The target was a DUF4145 domain-containing protein from Paenibacillus. Its binding site was mostly helical, with nonpolar residues lying among charged ones and loops along the margins.

Target sequence: MTNRDKLKTFLLNNVEIMEHDGGAGTSIKYPSFELTSRDFLEFAEIELSKLDNAGLINCVSHIKRAMDCQLDSFLYAYNLYKPFKDRKLGIDKKLDFLNEAGVFSSRSLSRLNIIRNKMEHEYEVPKIQDIEIYFDLVSAFVSILERHILILDVYGSSNYRWNNTHNGRISRFSIYYNLAVPRIEIEWETQEDGEVEISAEITDINEFSYFLRVFFLLSQFYVHSSKRYIITQLQK

The starting design was a helical minibinder of 71 residues: MNPVEKAILAGMLREDQQDRIEENPEEVLENLSDAIKFFKKQYKKTDNKDRKRFLKVFIDMLEVVRDYYKN

A model of the two together, with the target as the first chain:
Amino acid sequence: MTNRDKLKTFLLNNVEIMEHDGGAGTSIKYPSFELTSRDFLEFAEIELSKLDNAGLINCVSHIKRAMDCQLDSFLYAYNLYKPFKDRKLGIDKKLDFLNEAGVFSSRSLSRLNIIRNKMEHEYEVPKIQDIEIYFDLVSAFVSILERHILILDVYGSSNYRWNNTHNGRISRFSIYYNLAVPRIEIEWETQEDGEVEISAEITDINEFSYFLRVFFLLSQFYVHSSKRYIITQLQK
Amino acid sequence: MNPVEKAILAGMLREDQQDRIEENPEEVLENLSDAIKFFKKQYKKTDNKDRKRFLKVFIDMLEVVRDYYKN
């Protein structure tokens, strides 16, 4: 039984009775790139305002660089930049990883990929309407990624406690993003299981992305999410 | 965040929000309002420019979700 299967089974059995019992932020190192994703979006707006073919082409280039920059900024904050670079995992693999972690829905990713393909298909200047759609969609993706960087800063760990219904003994569950490795570390203690410790590292990207999905679901960031939604996301 | 960006972001969140919507929207609105207050306080307390930028985005996103529940 994999660590993913252990985690999924435990949470599906317990999440409805688990009660949030605090957490702590993690001091993250914010990306120190000379230019940010927002700088490239600003450059794109400037180029678009020129209302000529060179400006339109330059605008598209800056929008693409904004997305690349923000994806790498996310990976940097999570200490995943070097692992992804060393494995030569490009933009499509980065987006797939984030989709598996629940950062973007499959529908949103499909929309991004459709408009990206329009920008690259022909030796012609894209229509201004399509460029504006691309800009706005990338701006939204950038905002979502900036949100998820803050999650680590504020909710680097999450703790849960509840009473065992048979004997009144306190059960506990904790999840923590260990930036140093990086590793997602989970522990729980229940009467039934005793003390359990499991973890995931990026060497197994499929297992890591599931642990990261759980990390995002259980953070206080999702204050507006029902337990039903959380259970649904755990089963994916 | 400009109005078009907000509309796109709200659309992206709406797909997820259909399953997230609780039967008690008043409780969700209260939780969102409390979270917005908390993060606005964090925004005022920090001098780190990158953290301020990310907090601003996060607060804006919470307000989009709250406005969705208010209609």

All structures and binding outcomes here were predicted from models of the two proteins together, and none was measured. Binder helix 1 lay against target residues D136, A140 and I144, helix 2 touched target V154 and Y155, and helix 3 covered target Y30 and the stretch from S143 to D153. Each trial was compared with the parent sequence, meaning the best design up to that point.

Trial 1 changed the binder by D19G, with no net effect on predicted binding. In helix 1, D19 had only grazed target S226 and R228, and glycine still brushed R228. A salt bridge appeared between binder E15 and target R107, but brought no overall advantage, and the swap was not kept.

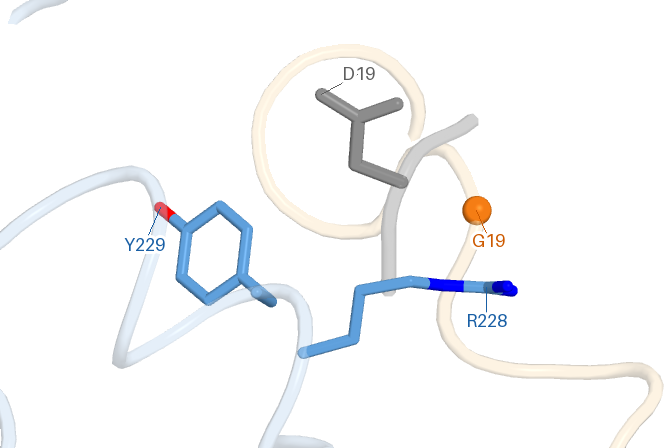
The D19G swap beside target R228 and Y229, with the old side chain gray, the new residue orange and target residues blue. Here and below, any dashes link polar atoms that lie close in one sampled model; the text goes by what most predictions agree on, which may be fewer bonds.

In trial 2, Q17R made the binder stick less tightly in the model. This helix 1 glutamine had made only light contact with target H224, yet with arginine the binder could not be placed reliably. A longer, charged side chain may have fitted poorly, though the old contact explained little.

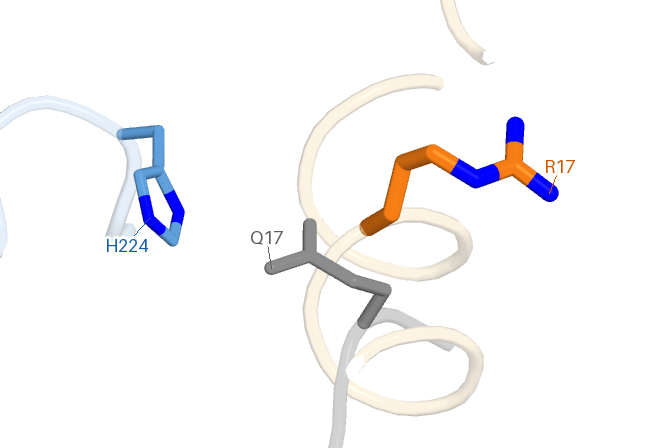
Q17R near target H224, with the variant laid onto the parent's pose.

For trial 3, the model suggested that E5D left affinity far lower than before. From helix 1, E5 had formed a salt bridge with target R38, rested against S139 and hydrogen-bonded to S143. The variant had no dependable docking position. Aspartate keeps the charge but is one carbon shorter, so it probably could not reach the same partners.

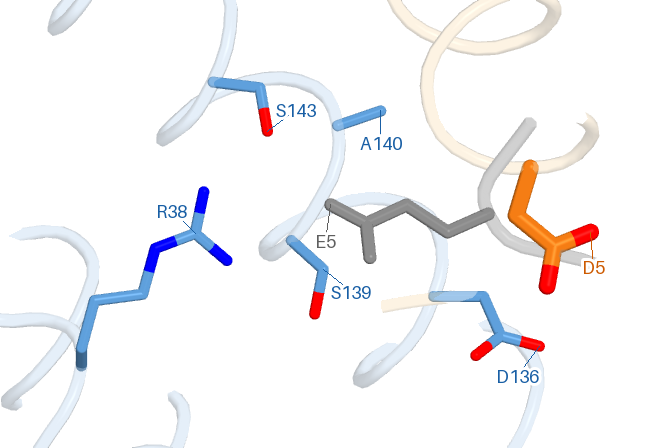
E5D superimposed on the parent's pose, among target R38, S139 and S143.

In trial 4, N31A was strongly unfavorable for predicted binding. N31, in binder helix 2, had no consistent contact with the target, yet the alanine variant's placement became uncertain. The contacts did not explain this loss.

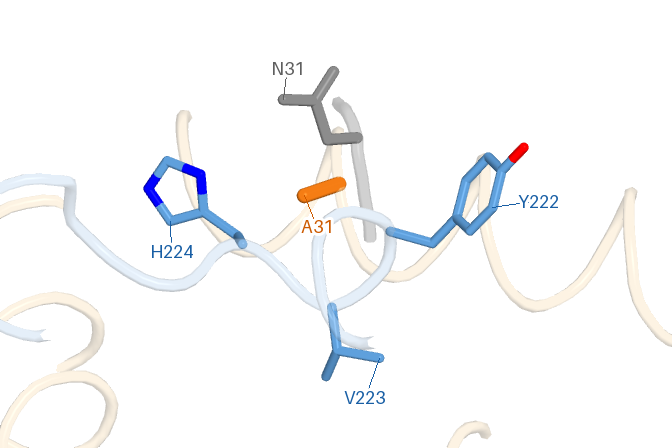
N31A with target Y222, V223 and H224.

Trial 5, F54A, was predicted to render the binder less potent at binding than the parent sequence. The ring of F54 had extended from helix 3 to lie against target Y30, E146 and I149. With alanine, no convincing bound arrangement emerged, presumably because a methyl group could not fill the space between those residues.

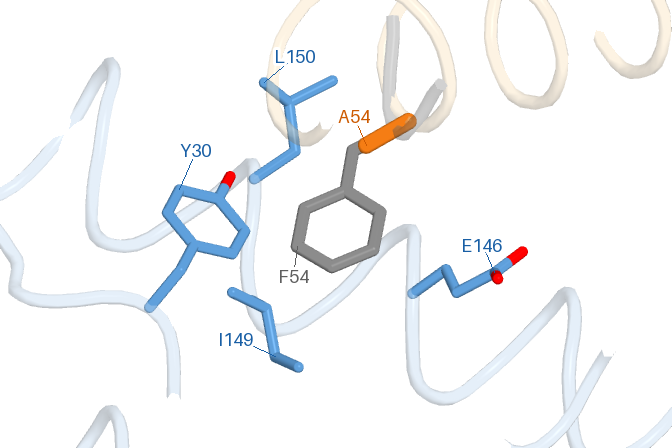
F54A among target Y30, E146, I149 and L150.

Trial 6 introduced E5N, and what followed was impaired binding in the prediction. The model could not settle how this variant docked. Asparagine can form hydrogen bonds, but it is neutral and shorter than glutamate, so it could not replace the salt bridge to target R38 and may have fallen short of S143.

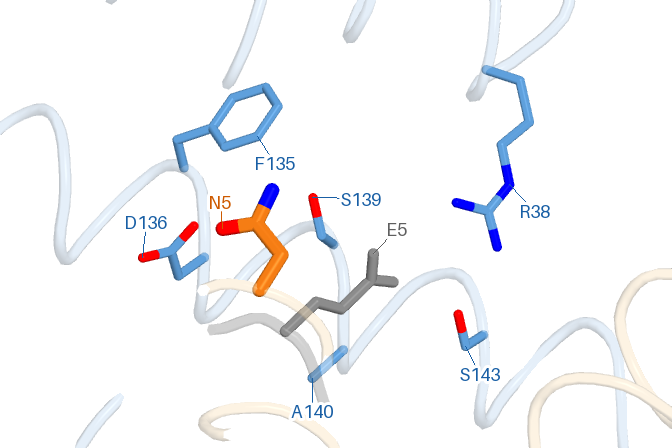
E5N beside target R38, D136, S139 and S143.

Put simply, E5I in trial 7 loosened the binder's predicted hold. Again there was no trustworthy pose. Isoleucine offers nonpolar surface but cannot pair with target R38 or hydrogen-bond to S143. Together, the three swaps suggested that this position needed both the reach and the charge of glutamate, though they did not reveal why aspartate fared worst.

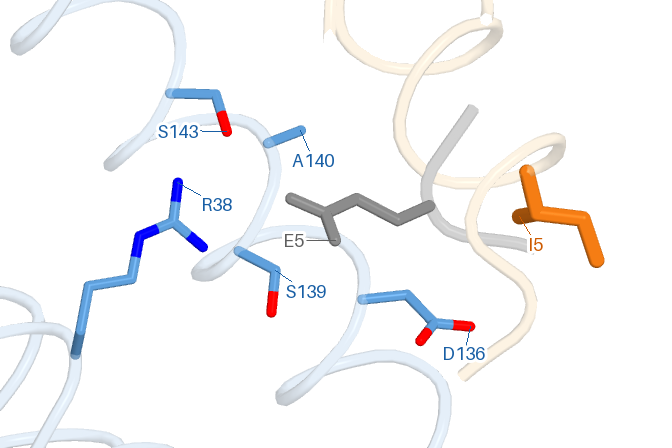
E5I with target R38, S139, A140 and S143.

In trial 8, N31F left the computed affinity lower than before. Where asparagine had made no lasting target contact, an aromatic ring left the whole binding arrangement in doubt. Since both a small and a large nonpolar replacement did harm, asparagine may have supported the binder's own structure, but the contacts could not establish that.

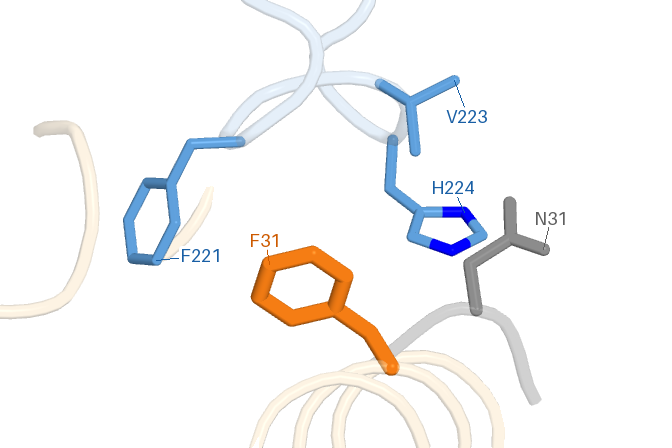
N31F near target F221, V223 and H224.

The I21V swap of trial 9 was neutral for predicted binding. Neither side chain at this helix 1 position engaged the target consistently, so trimming one carbon apparently mattered little. The starting design remained the parent sequence.

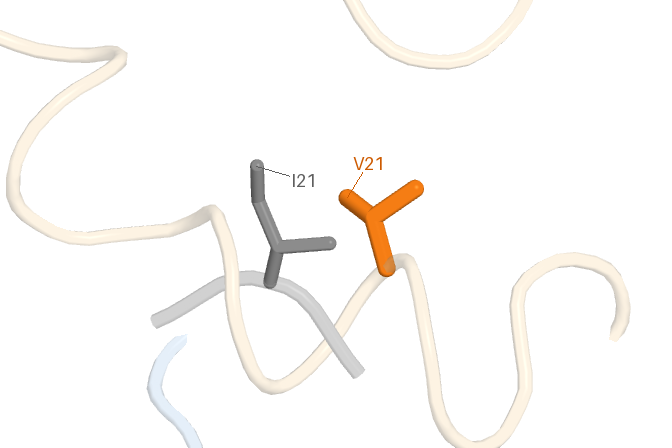
I21V, with no target residue close enough to be drawn.

In trial 10, M12L made the binder a less potent partner in the model. M12 had reached from helix 1 to target F141 and I144, whereas the leucine variant could not be positioned with confidence. Both residues are hydrophobic, so shape was the likely issue: methionine's flexible, unbranched chain can fit where the shorter, forked leucine cannot.

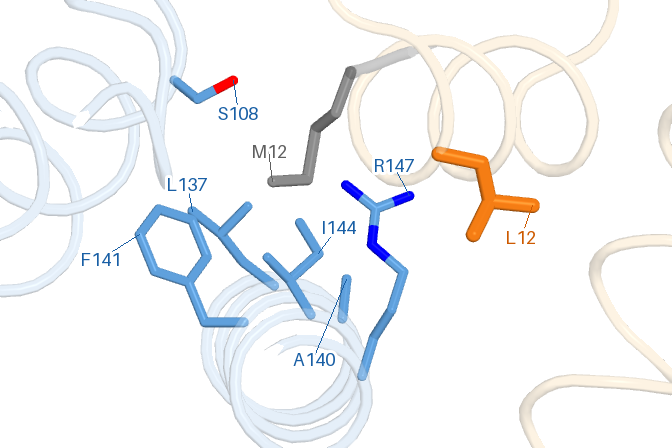
M12L laid onto the parent's pose, near target A140, F141 and I144.

Trial 11 changed the binder by V4A, and predicted binding was essentially unaffected. Valine in helix 1 had leaned on target D136, which alanine only skimmed. Meanwhile, binder R20 gained hydrogen bonds to the backbone of target V223 and H224. Either the lost contact was minor or these bonds offset it, and the swap was not carried forward.

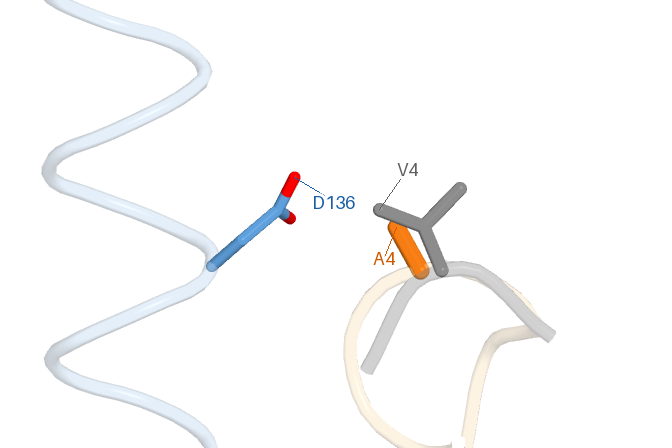
V4A beside target D136.

In trial 12, F58E made the modelled binder stick more tightly. F58, in helix 3, had lain against target R147, L150 and F221. Glutamate gave up F221 but stayed against R147 and L150, and added a salt bridge to R147. Its carbon stem probably preserved enough packing while its charged tip complemented the arginine. In helix 2, binder F38 also gained contact with target V154, and binder F39 with target L150. This variant became the parent sequence.

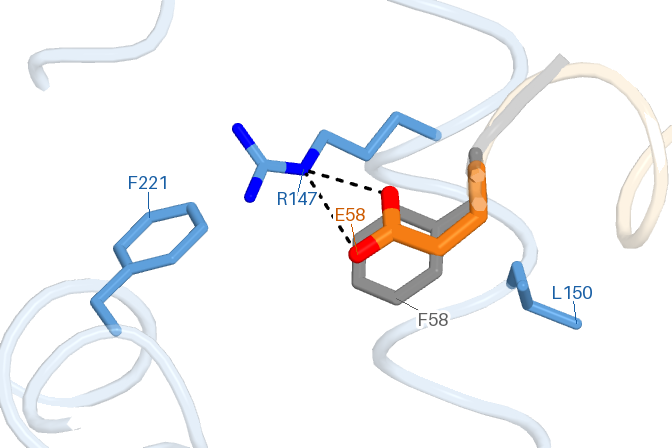
F58E among target R147, L150 and F221.

The model suggested that R53Q, in trial 13, left affinity where it was. R53 in helix 3 had formed a salt bridge with target E146, but also sat near the like charge of target R38. Glutamine scarcely reached either, and binder N2 gained a hydrogen bond to target D136. Losing an attraction and a repulsion together may have balanced out, and the parent sequence kept its arginine.

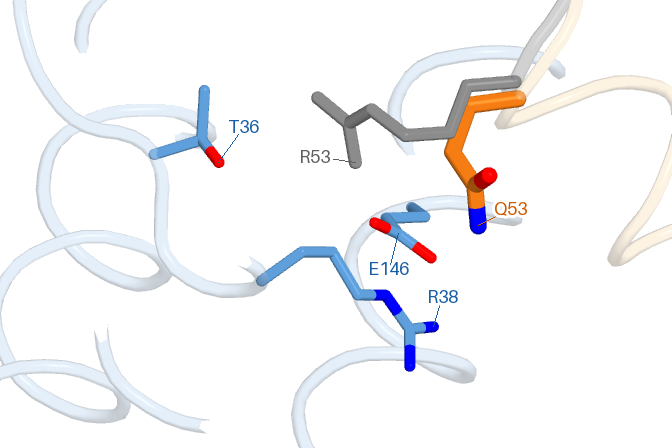
R53Q with target T36, R38 and E146.

In trial 14, D50L was favorable for predicted binding. Both side chains at this helix 3 position rested on target Y30, so the likely difference was the quality of the contact. Leucine can cover an aromatic ring without the cost of stripping water from a carboxylate. Binder R53 also settled against target R38. D50L joined F58E in the parent sequence.

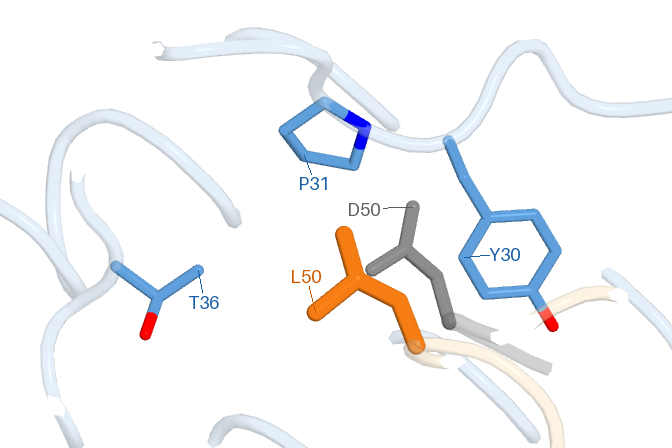
D50L beside target Y30, P31 and T36.

Trial 15, D16A, was predicted to render the binder far more potent at binding than the parent sequence. D16 in helix 1 had contacted target Y229. Alanine kept that contact and added S225, while its backbone hydrogen-bonded to the backbone of target S226. Removing a larger, charged group probably let the helix sit closer to this loop. Along the same helix, binder L9 gained contact with target S143, and binder L13 with target H224. The swap was carried forward.

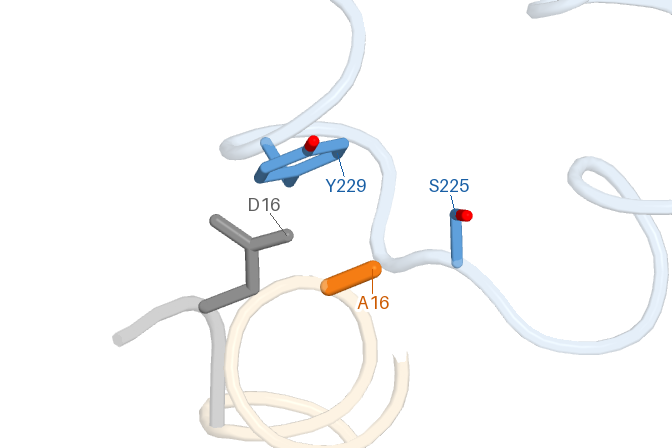
D16A near target S225 and Y229, with the old binder laid onto the new pose.

Trial 16 introduced E58S, and a large impairment of predicted binding followed. Glutamate had pressed against target R147 and L150 and paired with the arginine's charge, whereas serine hardly touched either residue. A new contact between binder N48 and target Y30 did not compensate. Serine apparently offered neither the packing that phenylalanine and glutamate shared nor glutamate's salt bridge, and E58 stayed.

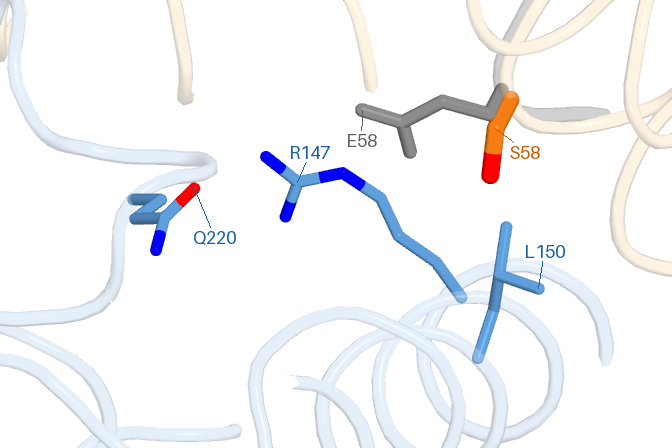
E58S with target R147, L150 and Q220.

In trial 17, F38W left the binder sticking about as before in the model. Both rings at this helix 2 position lay against target V154, and the larger tryptophan found no additional partner. The parent sequence kept phenylalanine.

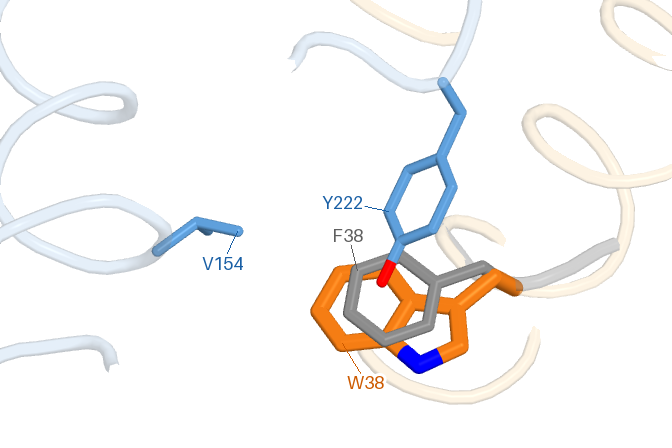
F38W beside target V154 and Y222.

The best design overall was that of trial 15, which combined F58E, D50L and D16A. It ranked far above the start in predicted binding, and its interface was modelled with confidence.

Final sequence: MNPVEKAILAGMLREAQQDRIEENPEEVLENLSDAIKFFKKQYKKTDNKLRKRFLKVEIDMLEVVRDYYKN

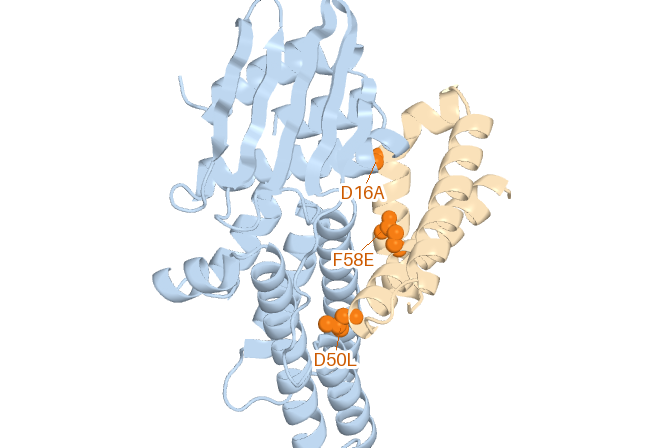
The final complex, with the target pale blue, the binder pale orange and the side chains changed by D16A, D50L and F58E as orange spheres.

Against this target, the predictions favored nonpolar packing along binder helices 1 and 3, anchored by glutamates at positions 5 and 58 that reached target R38 and R147. They preferred methionine at position 12 against target I144, an aromatic ring at 54 between target Y30 and I149, and leucine at 50 on target Y30. At position 16 they favored small, neutral alanine beside the target's S225 and S226 loop. Aromatic residues at binder positions 38 and 39 covered target V154, with no benefit from extra bulk at 38, while positions 4, 19, 21 and 53 tolerated the one swap tried at each.

The predictions argued against shortening or neutralizing either of the binder's anchoring glutamates, removing the F54 ring, or leaving aspartate at 16 or 50. They also disfavored leucine at 12, arginine at 17, and alanine or phenylalanine at 31, so neither a conservative swap nor a position with little target contact could be assumed safe.